Swaps in a minibinder against an LprI-like protein

The target is the lysozyme inhibitor LprI-like N-terminal domain-containing protein from Hydrogenophaga.

Target sequence: MRRLAALLCLSLVVTASAAQAPDDLPKDCAKAETQRQLTACAYRDFEHAQAAYAAVFRDLAAGLDTARRTLLRTAQKDWLEYRTSTCEFEASAVRGGSAEPMVRLQCQTRVTRERTNELRRQLNCPEGDLSCLRPVRP

Starting binder: DDEDVEEFLRLARRALADPEETEALRRELETSPSARRAARKYVASKSEVDAGDVTDRQVDQMIALIVG

Here is the predicted structure of the unmutated complex.
């Protein structure tokens, strides 16, 4: 026996949670003016970049055998550390300031988009390119 | 898992919405095992790595994105 009223109440809570942005986030990030608003918009951009990255990674990994998928996951562990270190370095110029979270988010977004493009090139490798891993033929 | 990812997103939304709670949330995210587990699972899920391969340094940086 399923409770439609319980699902509706949960749906309302999930809707509020799915908004993801703080209540004070401007509806249009082109209008963000305060440091808090700019940081919240940078967080939204980072979330979008992570979603695009995850989609490309899953598409690439789905086409690999187990051995190649293991190599890919090892590269991604090292990449995550690279992103962490690179953005720590770049944000150090504003350490302690109110803009530090935003600068760190912008760095993480850029590095994530660059990695996504690298992975996408593996998906779109031309025939005969020995530097690319091809999916196993279906 | 999905519950831990949603927990981290809830904590992030709270920190971004209310600057007066930022220090208390920083302490919670830095010291609470459940909050740190949520952050670790979030990093793992979004980076497509196993949670066991996420380092404490990577978790600390993710927390800093939210609370400074």
């Amino acid at each position: 026996m399923r409770r439609l009223a319980a699902l509706l109440c949960l749906s309302l809570v999930v809707t509020a949670s799915a908004a993801q942005a703080p209540d004070d986030l401007p509806k249009d990030c082109a209008k963000a003016e305060t440091q808090r608003q700019l940081t919240a918009c940078a967080y939204r951009d980072f979330e979008h970049a992570q979603a695009a990255y995850a989609a490309v990674f899953r598409d690439l990994a789905a086409g690999l055998d187990t051995a190649r998928r293991t190599l890919l996951r090892t590269a991604q562990k090292d990449w995550l550390e690279y992103r962490t270190s690179t953005c720590e370095f770049e944000a150090s110029a504003v350490r302690g300031g109110s803009a530090e979270p935003m600068v760190r988010l912008q760095c993480q977004t850029r590095v994530t988009r660059e990695r996504t493009n690298e992975l996408r090139r593996q998906l779109n490798c031309p025939e005969g390119d020995l530097s690319c891993l091809r999916p196993v033929r279906p | 898992d999905d519950e831990d990812v949603e927990e981290f997103l809830r904590l992030a939304r709270r920190a971004l919405a209310d600057p007066e709670e930022t220090e208390a949330l920083r302490r919670e995210l830095e010291t609470s095992p459940s909050a740190r587990r949520a952050a670790r699972k979030y990093v793992a899920s979004k980076s497509e790595v196993d949670a066991g391969d996420v380092t404490d340094r990577q978790v600390d940086q993710m927390i800093a994105l939210i609370v400074g």

All structures and binding effects here are computed predictions, not measurements.

Trial 1. Problem: The working design, meaning the best so far, begins as the starting binder. Its loop residue T55 only grazes target E81. True or false: T55R is predicted to favor binding. Solution: False; it is predicted to disfavor binding and is dropped. The model no longer places the binder reliably, which so faint an original contact does not explain.

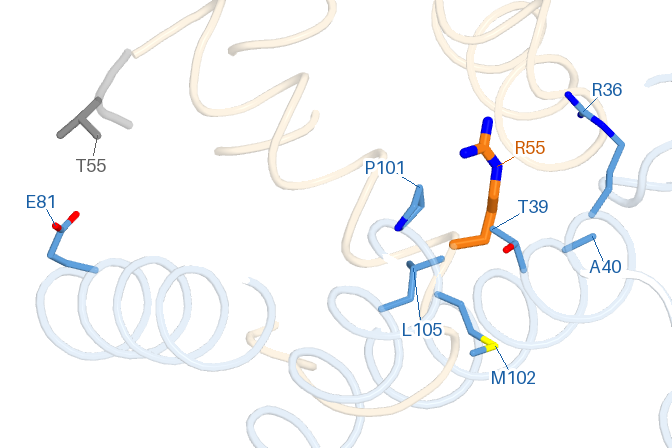
T55R overlaid on the earlier pose, with the old side chain gray, the new one orange, and target residues, including R36, E81 and L105, blue. The close-ups each come from a single predicted structure, whose polar contacts are dashed; the text counts only contacts that most of the models share.

Trial 2. Problem: Binder A17, in helix 1, rests against target P22, and binder loop residue V49 against target Q76 and K77. What happens to predicted binding with A17S/V49N? Solution: It likely goes down, and the pair is discarded. No dependable pose emerges. Both swaps make a nonpolar contact polar, which may weaken packing, but their effects cannot be separated.

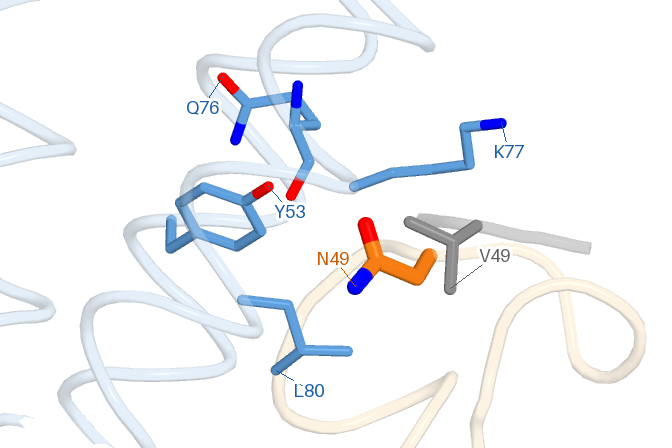
V49N overlaid on the earlier pose, near target Q76, K77 and L80.

Trial 3. Problem: Binder A15, in helix 1, makes a backbone hydrogen bond to target R36. Assess whether A15Q damages predicted binding. Solution: It does; modelled binding suffers, so alanine stays. The pose becomes uncertain. Glutamine could make the same backbone bond, so its extra bulk may be the trouble.

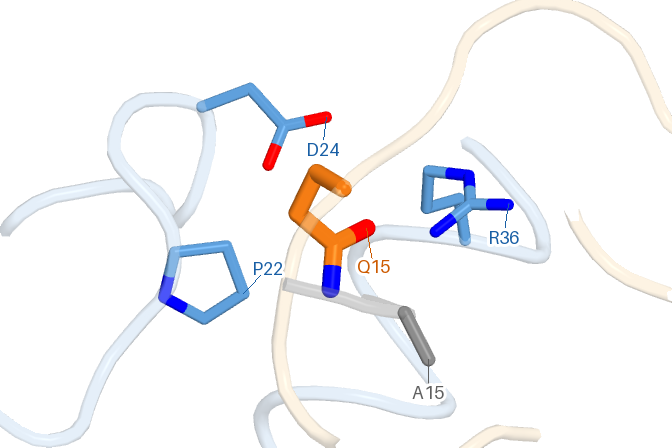
A15Q overlaid on the earlier pose, near target P22, D24 and R36.

Trial 4. Problem: Binder K46 (helix 3) lies against target Q50, and binder M62 (helix 4) against target F46. Sort K46Q/M62E by prediction: stronger binder, weaker binder, or no change. Solution: Essentially no change, so the working design stands. Binder Q46 still meets target Q50, and binder E62 hydrogen-bonds to target Y43. Gains and losses may cancel, since binder Q61 loses its bond to target Q108.

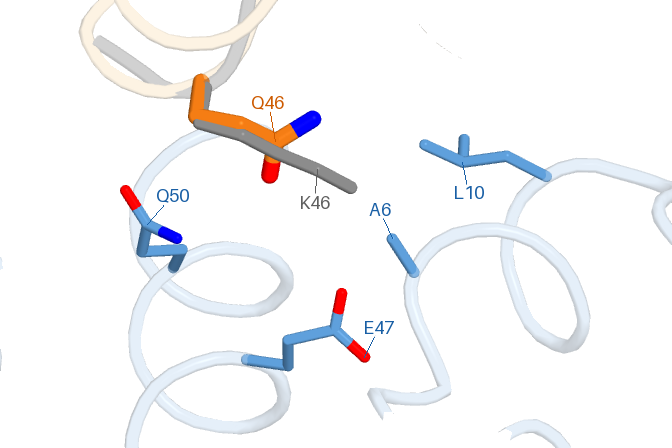
K46Q beside target E47 and Q50.

Trial 5. Problem: Binder R13 (helix 1) has no lasting target contact, while binder Y42 (helix 3) hydrogen-bonds to target Y43 and Q50. True or false: R13N/Y42W is expected to favor binding. Solution: False; it is expected to disfavor binding and is set aside. The complex is poorly defined. Losing the tyrosine hydroxyl is a plausible cause, though neither swap is isolated.

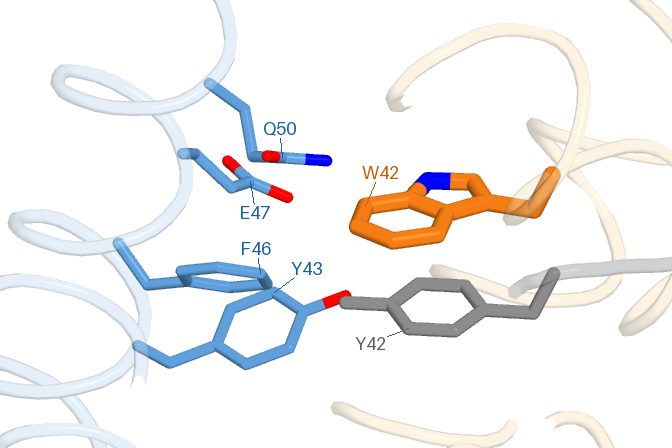
Y42W among target Y43, F46, E47 and Q50.

Trial 6. Problem: Binder V43, in helix 3, sits against target L80. What happens to predicted binding with V43G? Solution: It likely goes down, so valine stays. The binder finds no reliable placement. Glycine probably gives up hydrophobic contact and may also loosen the helix.

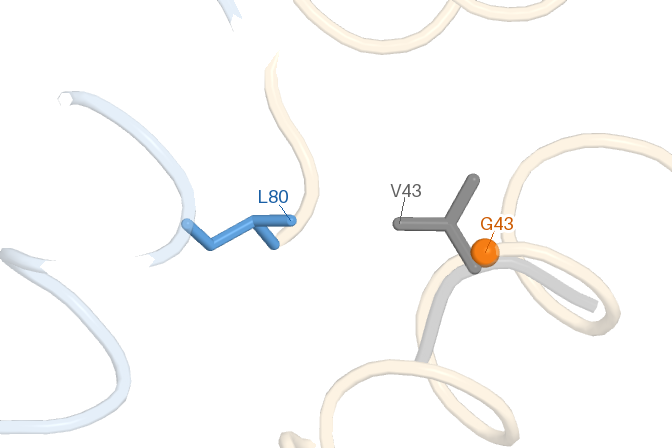
V43G overlaid on the earlier pose, beside target L80.

Trial 7. Problem: Binder A17 touches target P22. Binder Q61 (helix 4) leans on target T84 and hydrogen-bonds to its backbone and to target Q108. Assess whether A17S/Q61S damages predicted binding. Solution: It doesn't; modelled binding is about stable, and the working design is unchanged. Both serines merely brush the target, so the glutamine's bonds appear dispensable. This also points to V49N as the likelier problem in trial 2.

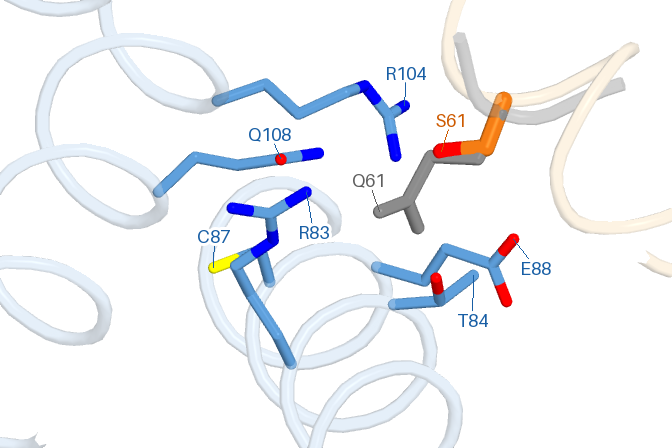
Q61S near target T84, E88, R104 and Q108.

Trial 8. Problem: Binder loop residue D53 contacts target K77. Binder Q58 (helix 4) lies against target L80 and T84 and hydrogen-bonds to target E81. Sort D53P/Q58V by prediction: stronger, weaker, or unchanged. Solution: A weaker predicted binder, which is not kept. Its pose is unresolved. Proline removes a negative charge near a lysine, and valine cannot make the side-chain hydrogen bond; either could matter.

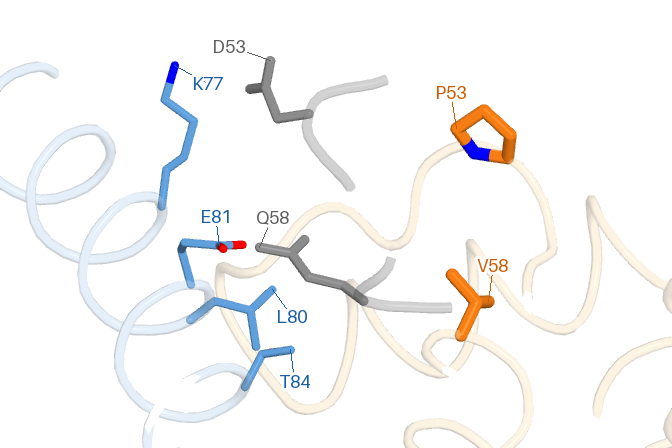
D53P/Q58V overlaid on the earlier pose, near target K77, L80, E81 and T84.

Trial 9. Problem: Binder P19 (helix 2) touches target R36. Binder loop residue E48 contacts target F57, forms a salt bridge with target R58 and makes a backbone hydrogen bond to target R73. True or false: P19W/E48I is predicted to favor binding. Solution: False; it is predicted to disfavor binding and is dropped. No clear docking results. Isoleucine cannot form the salt bridge, though the bulky tryptophan may also interfere.

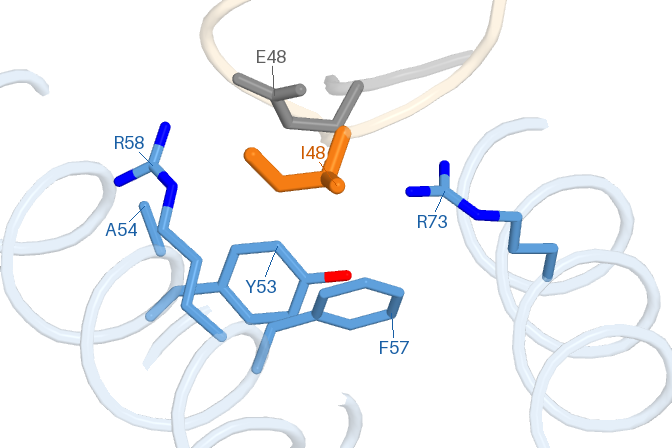
E48I near target Y53, F57, R58 and R73.

Trial 10. Problem: Binder A17 meets target P22, and binder D53 meets target K77. What happens to predicted binding with A17L/D53H? Solution: It likely goes down, and neither swap is kept. The placement is unreliable. As in trial 8, an acid near target K77 is lost, but leucine's size could also be responsible.

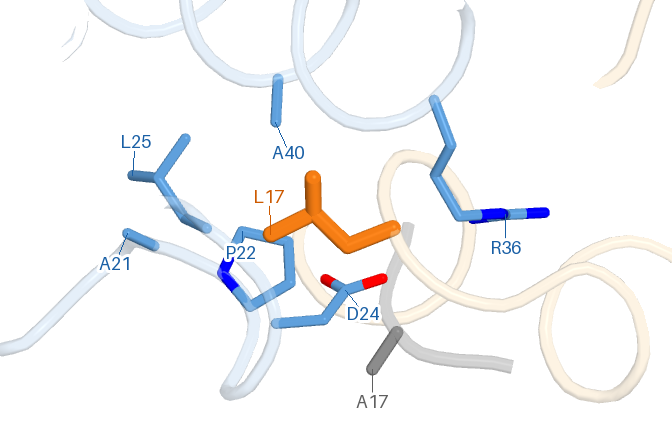
A17L overlaid on the earlier pose, near target P22, L25 and R36.

Trial 11. Problem: Binder V43 touches target L80, and binder Q61 bonds to target T84 and Q108. Assess whether V43A/Q61A damages predicted binding. Solution: It does; modelled binding suffers, and the pair is discarded. The model cannot settle on a pose. Since shortening Q61 was tolerated in trial 7 and V43G alone was not, shrinking the valine is the stronger suspect.

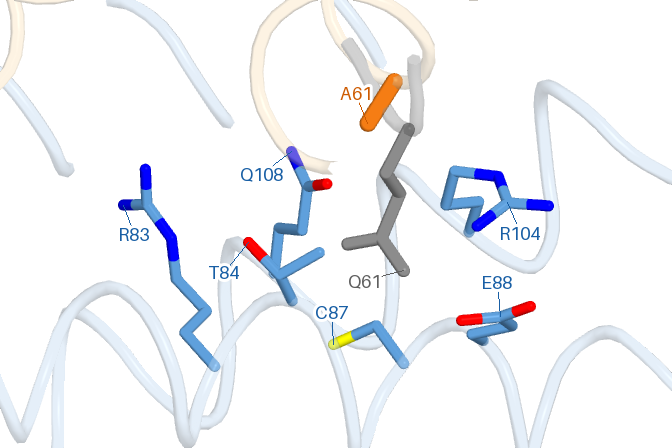
Q61A near target T84, R104 and Q108.

Trial 12. Problem: Binder L16, in helix 1, rests on target Y43 and makes a backbone hydrogen bond to target R36. Sort L16F by prediction: stronger, weaker, or unchanged. Solution: A stronger predicted binder, which becomes the working design. Phenylalanine keeps both contacts and also reaches target T39 and A40, so the larger ring probably covers more of this helix face.

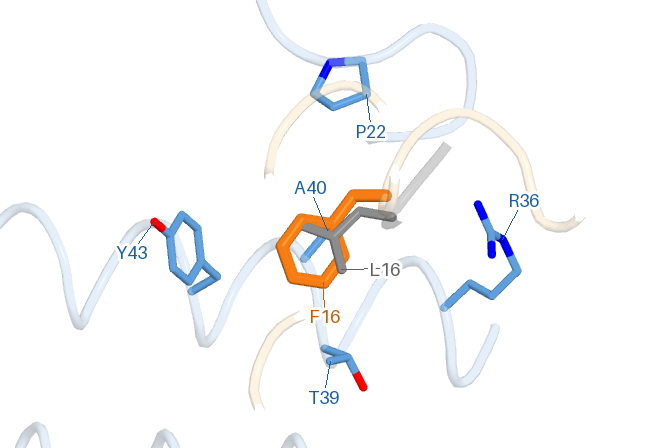
L16F beside target R36, T39, A40 and Y43.

Trial 13. Problem: Binder Y42 hydrogen-bonds to target Y43 and Q50. True or false: relative to the working design, Y42F is expected to favor binding. Solution: False; it is expected to disfavor binding, so tyrosine stays. The pose becomes doubtful. Only the hydroxyl is removed, suggesting that its hydrogen bonding matters, consistent with trial 5.

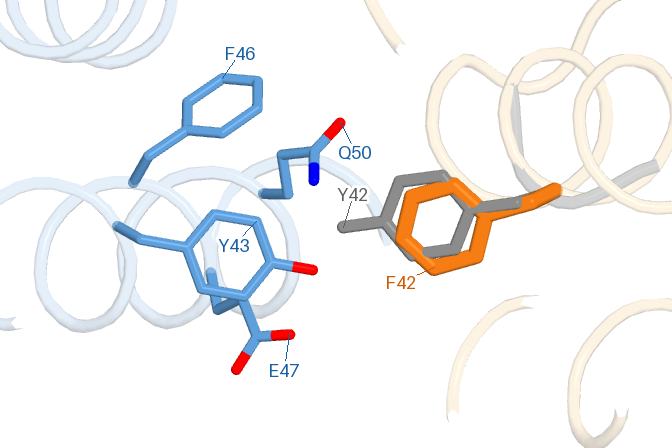
Y42F among target Y43, F46, E47 and Q50.

Trial 14. Problem: In helix 1, binder L9 skims target Y43 and E47, and binder A17 now only brushes target P22, D23, D24 and R36. What happens to predicted binding with L9R/A17V? Solution: It likely goes up by a large margin, and both swaps join the working design. Binder R9 forms a salt bridge with target E47, and binder V17 nestles against target L25. The pose shifts, bringing binder R13 against those same target residues, while binder F16 loses its backbone bond to target R36 and binder Y42 its bond to target Q50. Charge pairing and hydrophobic contact may both contribute.

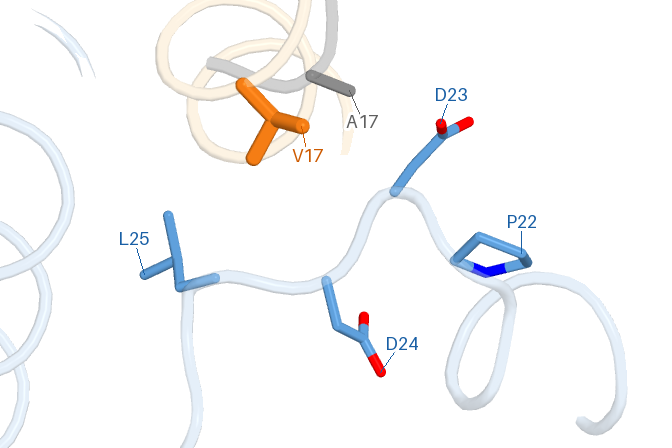
A17V near target P22, D23, D24 and L25, with the old binder overlaid on the new pose.

Trial 15. Problem: Binder R10 (helix 1) makes no persistent target contact, and binder K46 touches target Q50. Assess whether R10G/K46F damages predicted binding. Solution: It does; modelled binding suffers, and the pair is dropped. The new phenylalanine reaches target F46 as well as Q50, but binder R9 loses its salt bridge to target E47. The neighboring glycine, still making no steady contact, may unsettle helix 1, though neither swap is tested alone.

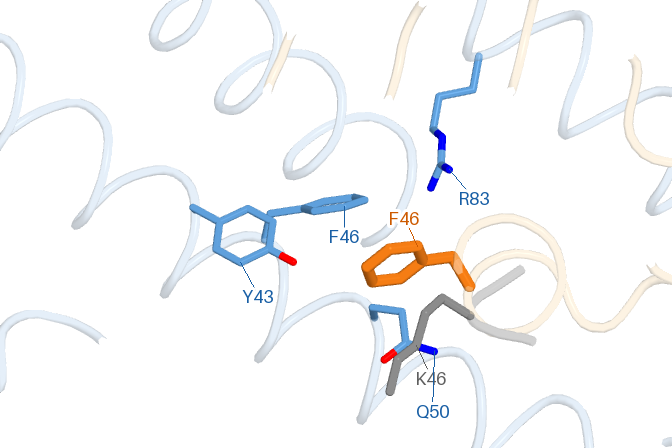
K46F near target Y43, F46 and Q50.

Trial 16. Problem: Binder R14 (helix 1) forms a salt bridge with target D23. Binder L65 (helix 4) fits against target P101, R104 and L105. Sort R14M/L65F by prediction: stronger, weaker, or unchanged. Solution: A much weaker predicted binder, which is discarded. No trustworthy pose remains. Methionine forfeits the charge pair, and phenylalanine may crowd the leucine's site; either or both could be responsible.

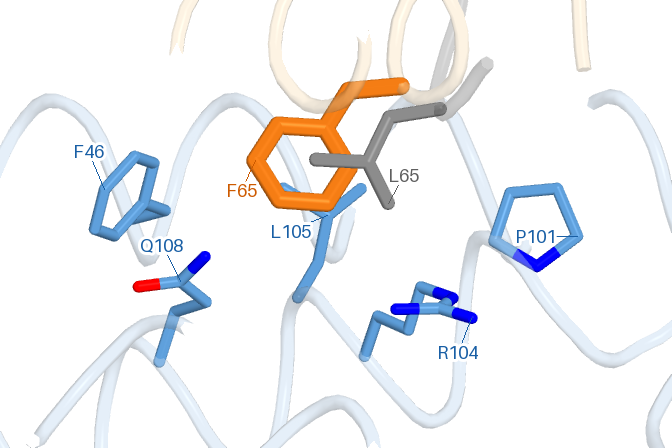
L65F near target P101, R104, L105 and Q108.

Trial 17. Problem: Binder R13 forms salt bridges with target D24 and E47 and touches target L25. Binder F16 contacts target T39, A40, Y43 and L105. True or false: R13H/F16L is predicted to favor binding. Solution: True, and both swaps are carried forward. Binder H13 lies against target L25 and hydrogen-bonds to target E47. The restored binder L16 meets target L25 and Y43 and regains the backbone bond to target R36. Leucine may suit the shifted pose, or histidine may supply the gain despite it.

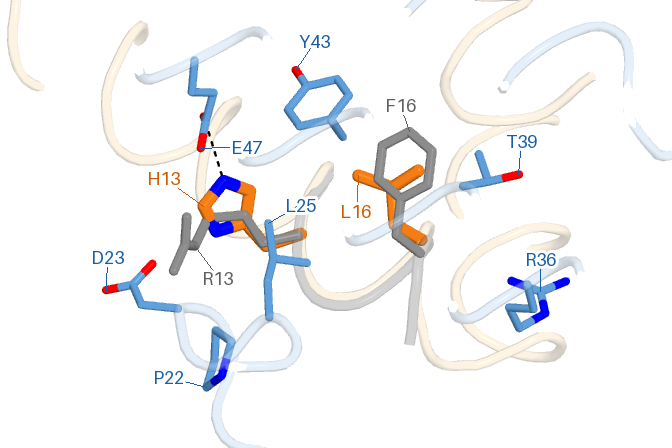
R13H/F16L near target L25, R36, Y43 and E47.

Trial 18. Problem: Binder E48 lies against target Y53, A54, F57 and R58, forming a salt bridge with the arginine. What happens to predicted binding with E48K? Solution: It likely goes down sharply, so glutamate stays. The binder has no well-defined placement. Reversing the charge probably turns attraction to target R58 into repulsion.

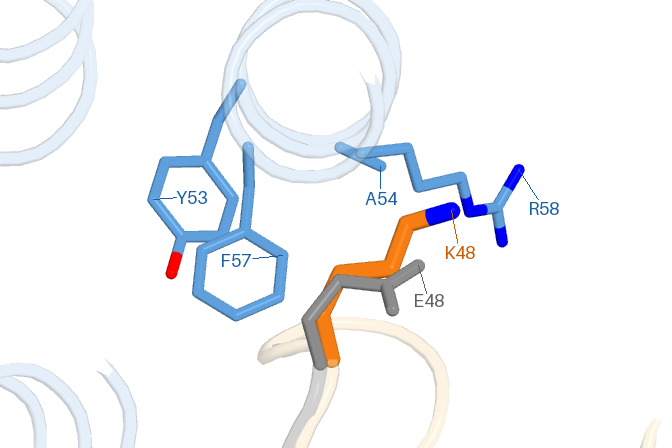
E48K overlaid on the earlier pose, near target Y53, A54, F57 and R58.

The best design overall comes from trial 17 and differs from the start by L9R/R13H/A17V. It is predicted to bind far better than the starting binder, with a confidently modelled interface.

Final binder: DDEDVEEFRRLAHRALVDPEETEALRRELETSPSARRAARKYVASKSEVDAGDVTDRQVDQMIALIVG

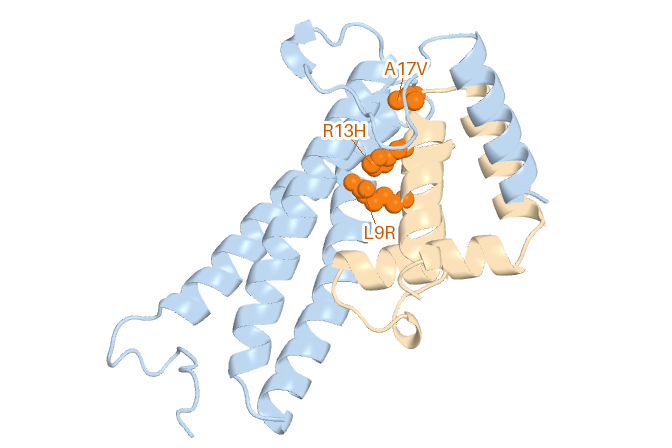
The final complex, with the target pale blue, the binder pale orange and side chains that differ from the start as orange spheres.

The predictions favor a binder whose first helix engages target E47 and L25. Arginine at binder position 9 and histidine at 13 partner the acid, while valine at 17 and leucine at 16 meet target L25, although these choices were tested in pairs. Position 16 suits a hydrophobic side chain against target Y43, with the best size perhaps depending on the pose. Position 15 does better with alanine than glutamine beside target R36.

Elsewhere, the predictions favor an acid at binder position 48 facing target R58, tyrosine with its hydroxyl at 42 near target Y43, and valine at 43. Binder V49, D53, Q58 and L65 are sensible to retain, though they were changed only alongside other residues. Binder R57, never swapped, pairs with target E81 and E88. Binder positions 61 and 62 appear more tolerant. The changes to avoid are a positive charge at binder position 48, loss of the hydroxyl at 42, a smaller side chain at 43, arginine at 55 and the R14M/L65F combination.